Mutational analysis of an antibody Fv designed against a PadR-family protein

The target was the transcription regulator PadR N-terminal domain-containing protein, with the sequence: MNPDLLRGNLDLILLSILERRPLYGFAIIQEAKDRTDGYFEFKEGSLYPALHRLEVDGLLAAQFGEAGRNGKPRKYYAITDLGRQRLAQKREEFQTFTGAVHRLAGS

The starting Fv, with its heavy chain (HC) and light chain (LC) each numbered sequentially, was: VH: EVQLQQSGAELVRAGSSVKMSCKASGYTFTDYLINWVKQRPGQGLEWIGYIVTGSGSAKYNEKFKGKTTLTVDKSSSTAYMQLRSLTSEDSAVYFCARHAHELPSDAGWYWGQGTTLTVSS VL: DISMTQGTSSLSARLGDRVTISCRASQDVVSFLNWYQQKPDGTVSLLIYYASNLESGVPSRFSGSGSGTDYSLTISTLEQEDIATYFCQQAFDYPTTFGGGTKLEIK

All structures and effects on binding were obtained by computation, and none was measured experimentally.

The first step introduced LC D93E, and the variant was predicted to associate with the target about as readily as the parent sequence. In CDR-L3, D93 lay against target R20 and R21 and formed a salt bridge with R20. Glutamate preserved these interactions, and neighboring LC Y94 gained a backbone hydrogen bond to R20. Either acidic side chain appeared able to serve this basic loop, and D93 was retained.

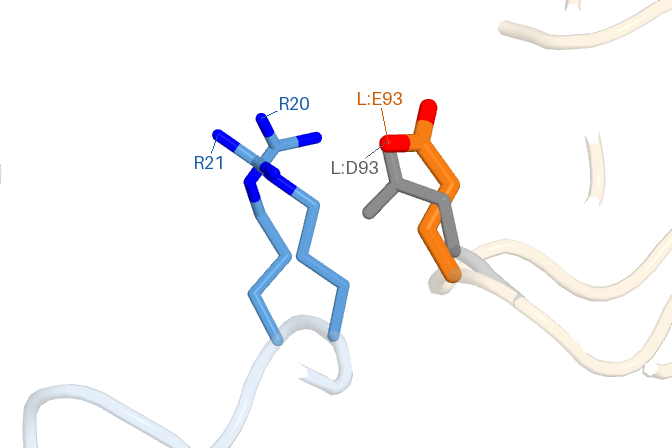
LC D93E beside target R20 and R21, with the old side chain in gray, the new one in orange and target residues in blue. The close-ups each come from a single predicted structure, whose polar contacts are dashed; the text follows the consensus of the predictions, so the two can differ.

HC H99A was evaluated next, and its predicted effect was strongly unfavorable. In CDR-H3, H99 had rested against target D81 and hydrogen-bonded to it, whereas the alanine variant could not be placed reliably on the target. A methyl group can neither donate that bond nor fill the space of an imidazole ring, so the histidine probably helped to anchor the complex. The mutation was discarded.

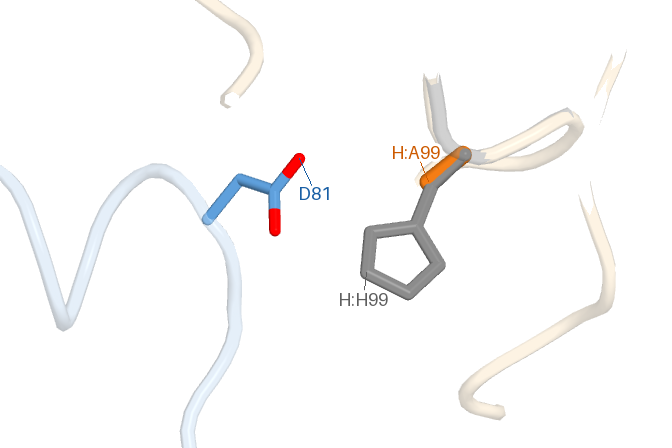
HC H99A near target D81, with the variant superimposed on the pose of the parent sequence.

The HC Y32Q change was predicted to hurt binding severely. Y32, in CDR-H1, had made only marginal contact with target D81 and Q85, yet its replacement left the binding mode uncertain. Such slight contacts did not explain the loss, although the aromatic ring may have supported the conformation of the surrounding loops. Tyrosine was kept.

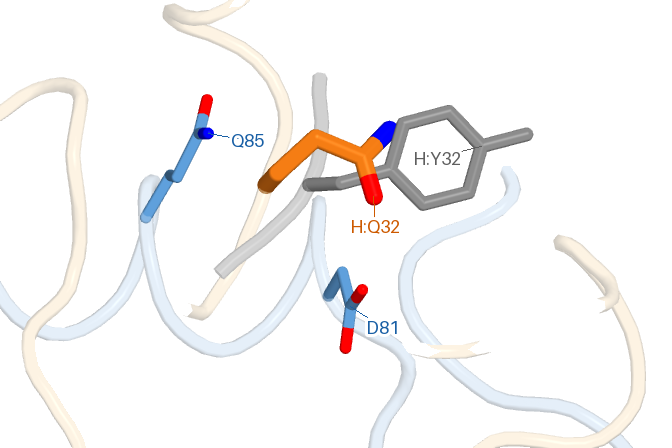
HC Y32Q with target D81 and Q85.

Under HC E102N, predicted binding was better. The CDR-H3 glutamate had simply lain against target L82. Asparagine maintained that contact and added a hydrogen bond to the backbone of target D81, while adjacent HC L103 came to rest on target A61. A neutral amide, which can donate as well as accept hydrogen bonds, plausibly suited the surroundings of acidic D81 better than another carboxylate. This variant became the parent sequence.

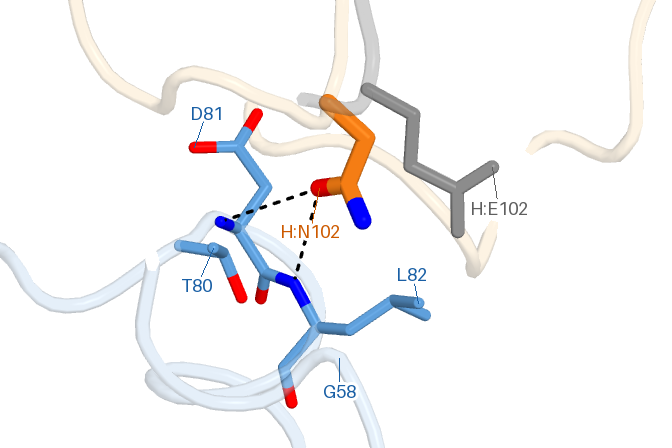
HC E102N with target G58, T80, D81 and L82.

On this background, the HC S55Y variant was predicted to associate with the target more readily than the parent sequence. The small CDR-H2 serine had scarcely reached target Q85 and A88, whereas tyrosine lay against both and extended to Q89. These residues share one face of a helix, and the broad ring probably covered surface that serine had left exposed. S55Y was carried forward with E102N.

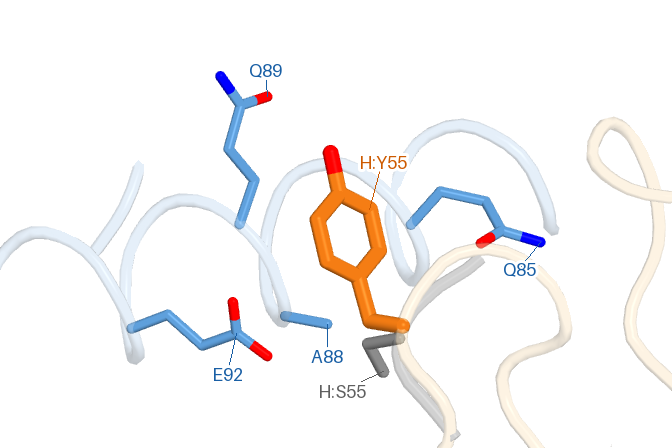
HC S55Y with target Q85, A88, Q89 and E92.

HC V52E, in the same loop, was assessed in the following step, and the prediction was strongly unfavorable. Valine had been seated against target Q85, but glutamate only grazed R84, Q85 and A88 and formed no salt bridge with the arginine. The mutation seemed to trade a compact nonpolar contact for a charge that is costly to desolvate without a partner. It was not adopted.

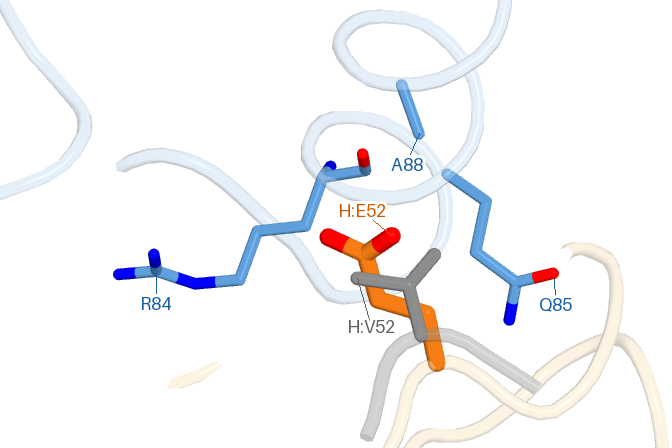
HC V52E with target R84, Q85 and A88.

The LC F92V change was predicted to hurt binding. The CDR-L3 phenylalanine had covered target R21 and P22, while valine made only glancing contact with the loop from R20 to P22. LC D93 also lost its packing against R21. Aromatic rings stack well against proline, and valine, although hydrophobic, was probably too short to substitute. F92 remained in place.

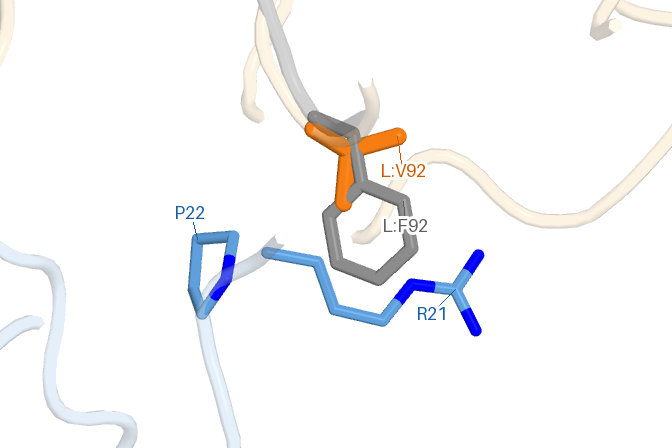
LC F92V with target R21 and P22.

With HC D31R, predicted binding was essentially unaffected. Both aspartate and arginine at this CDR-H1 position leaned on target L82, and neither formed a salt bridge. Tolerance of a charge reversal suggested that the contact depended little on the charged end of the side chain. The parent sequence stayed as it was.

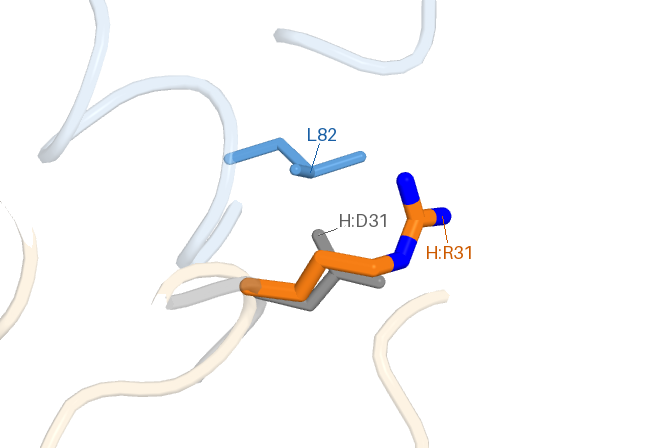
HC D31R beside target L82.

The HC L33S variant was predicted to associate about as readily as the parent sequence. In CDR-H1, leucine had packed against target D81 and R84 and bonded to D81 through its backbone. Serine kept the backbone bond and exchanged the packing for a side-chain hydrogen bond to D81. Target R84 gained a contact with HC V52, a salt bridge with HC D106 and a hydrogen bond with LC Y94, but lost its bond to HC Y50. Target Q85 lost its bond to HC T53 and its contact with HC Y55. These gains and losses apparently balanced, and leucine was retained.

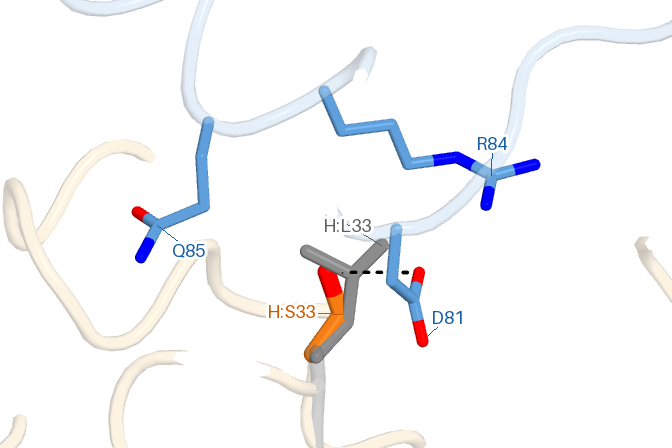
HC L33S with target D81, R84 and Q85.

HC L33F was then evaluated at the same position, and its predicted effect was strongly unfavorable. Phenylalanine reproduced the backbone bond to target D81 and the packing on D81 and R84, but HC D31 lost contact with target L82, as did HC Y55 with target Q85. Since the smaller serine had been tolerated, the site may have had a size limit, with the rigid ring displacing nearby parts of the interface. The mutation was rejected.

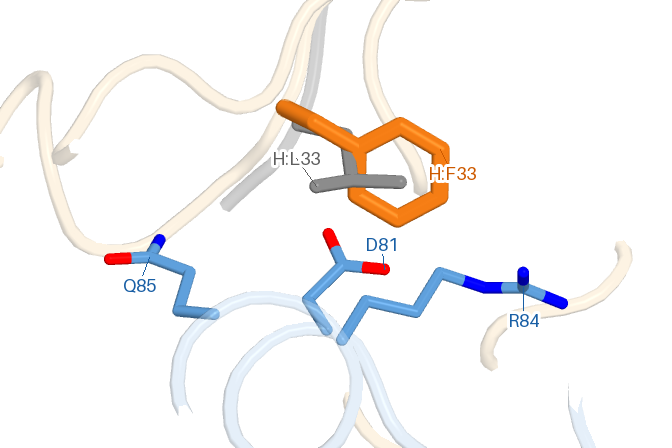
HC L33F with target D81, R84 and Q85.

The combination of HC V52S, HC H99R and LC D93G was predicted to hurt binding severely. S52 replaced the packing of valine on target Q85 with a hydrogen bond, and R99 replaced the hydrogen bond of histidine to target D81 with a salt bridge. G93 gave up the salt bridge to target R20 and hardly contacted R20 or R21. Elsewhere, new contacts included a salt bridge from HC K59 to target E19 and a hydrogen bond from HC Y55 to target Q89, while HC D31 and P104 drew away from target L82 and Q63, respectively. The new polar interactions evidently did not compensate for what was lost, but no single mutation could be held responsible. None was kept.

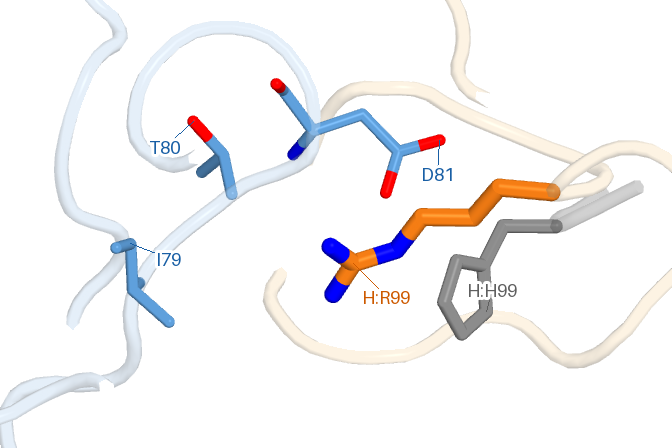
HC H99R with target I79, T80 and D81.

Under HC L103D, predicted binding was far worse. This CDR-H3 leucine had rested on A61 in a target strand, and with aspartate no dependable binding mode was obtained. The methyl group of alanine offers nothing to a carboxylate, so the mutation probably removed a hydrophobic contact while placing a charge against nonpolar surface. L103 was preserved.

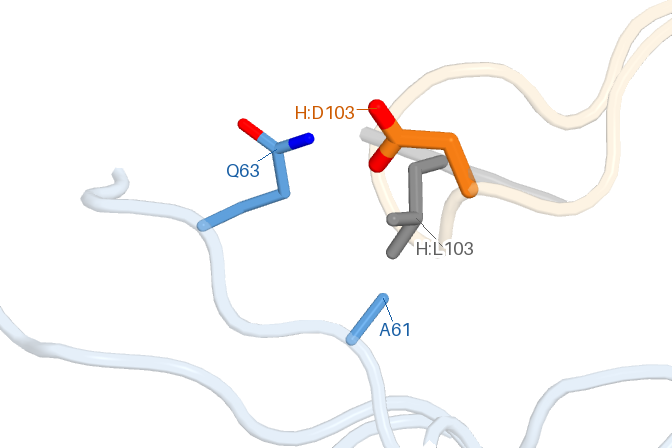
HC L103D with target A61 and Q63, with the variant superimposed on the pose of the parent sequence.

The LC V30I variant was predicted to associate about as readily as the parent sequence. Valine and isoleucine at this CDR-L1 position both lay against target Y76. Either branched hydrophobic side chain seemed adequate for the ring, and the extra carbon found no new partner. Valine was left unchanged.

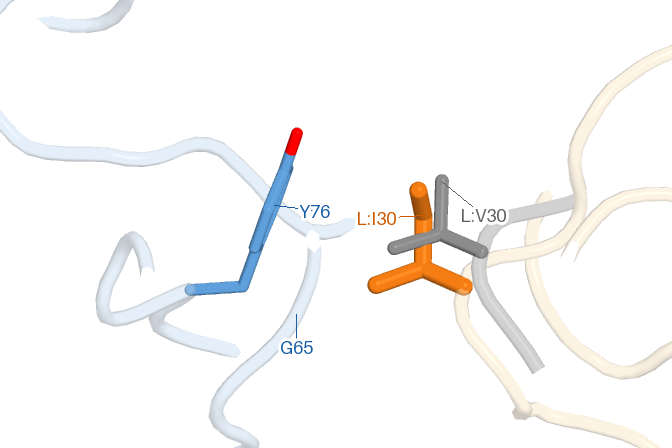
LC V30I with target G65 and Y76.

HC A107G, LC Y50R and LC Y94Q were evaluated together, and their predicted effect was favorable. Neither alanine nor glycine at HC 107, in CDR-H3, made persistent contact with the target. In CDR-L2, R50 kept the packing of tyrosine on target Q63 and added a hydrogen bond to it. In CDR-L3, Y94 had lain against target R20 and R84, whereas Q94 kept only R20 and bonded to the backbone of target E19. HC N102 also gained a bond to the backbone of target G58, although packing was lost between HC P104 and target Q63, LC F92 and target R21, and LC D93 and target R20. Flexible hydrogen-bond donors may have suited these polar sites, and glycine may have let CDR-H3 adjust, but the contributions could not be separated. All three mutations entered the parent sequence.

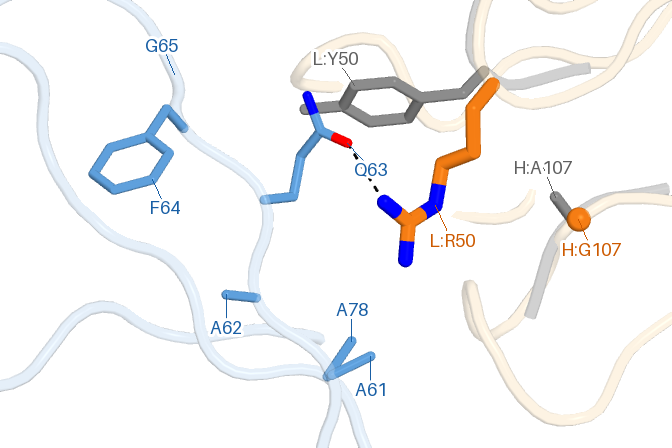
LC Y50R and HC A107G with target A61, A62, Q63, F64, G65 and A78.

The LC D28N change was predicted to be neutral for binding. In CDR-L1, D28 lay close to the like charge of target E66, and asparagine replaced this apparent repulsion with a hydrogen bond. The contacts did not explain why no benefit followed, though solvent may already have screened the charges. D28 was retained.

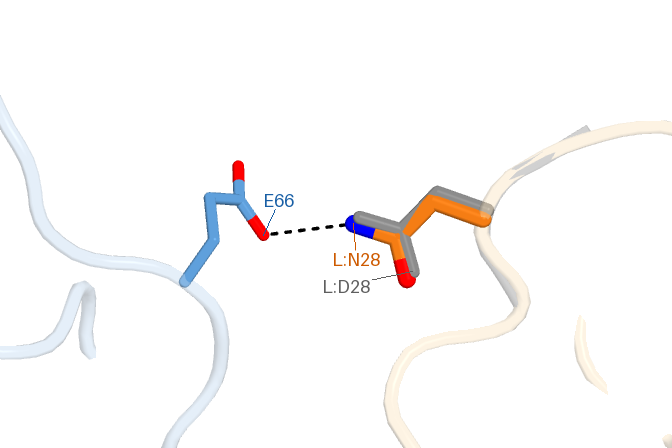
LC D28N beside target E66.

The best design overall carried HC S55Y, E102N and A107G with LC Y50R and Y94Q. It was predicted to bind far better than the starting Fv, through a confidently modelled interface, and its sequence was: VH: EVQLQQSGAELVRAGSSVKMSCKASGYTFTDYLINWVKQRPGQGLEWIGYIVTGYGSAKYNEKFKGKTTLTVDKSSSTAYMQLRSLTSEDSAVYFCARHAHNLPSDGGWYWGQGTTLTVSS VL: DISMTQGTSSLSARLGDRVTISCRASQDVVSFLNWYQQKPDGTVSLLIYRASNLESGVPSRFSGSGSGTDYSLTISTLEQEDIATYFCQQAFDQPTTFGGGTKLEIK

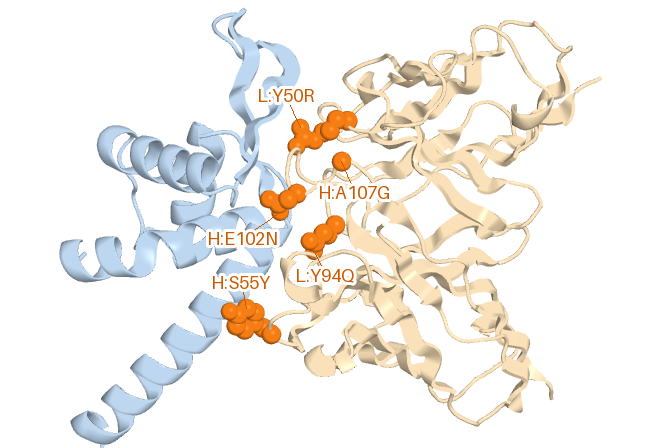
The final complex, with the target in pale blue, the Fv in pale orange and side chains that differ from the starting design as orange spheres.

Taken together, the predictions favored an HC that enclosed the target helix running through D81, L82, R84 and Q85. Target D81 was served by histidine at HC 99, with an aromatic residue at HC 32 and leucine or serine at HC 33. HC Y50 bonded to target R84, while compact V52 and hydrogen bonds from HC T30, T53 and G54 engaged Q85. Separately tested gains came from a neutral amide at HC 102, bonding to the target backbone, and a large ring at HC 55, which in the final model reached from Q85 to E92. Target A61 favored a hydrophobic partner at HC 103.

On the LC, the predictions favored an aromatic residue at 92 against target P22, either acid at 93 opposite R20, and valine or isoleucine at 30 against Y76. Polar donors at LC 50 and 94, facing target Q63 and E19, were supported only jointly with HC A107G. Charge mattered little in the substitutions tested at HC 31 and LC 28. The changes to avoid, according to the predictions, were acidic residues at HC 52 or 103, added bulk at HC 33, and loss of the rings at HC 32, HC 99 or LC 92.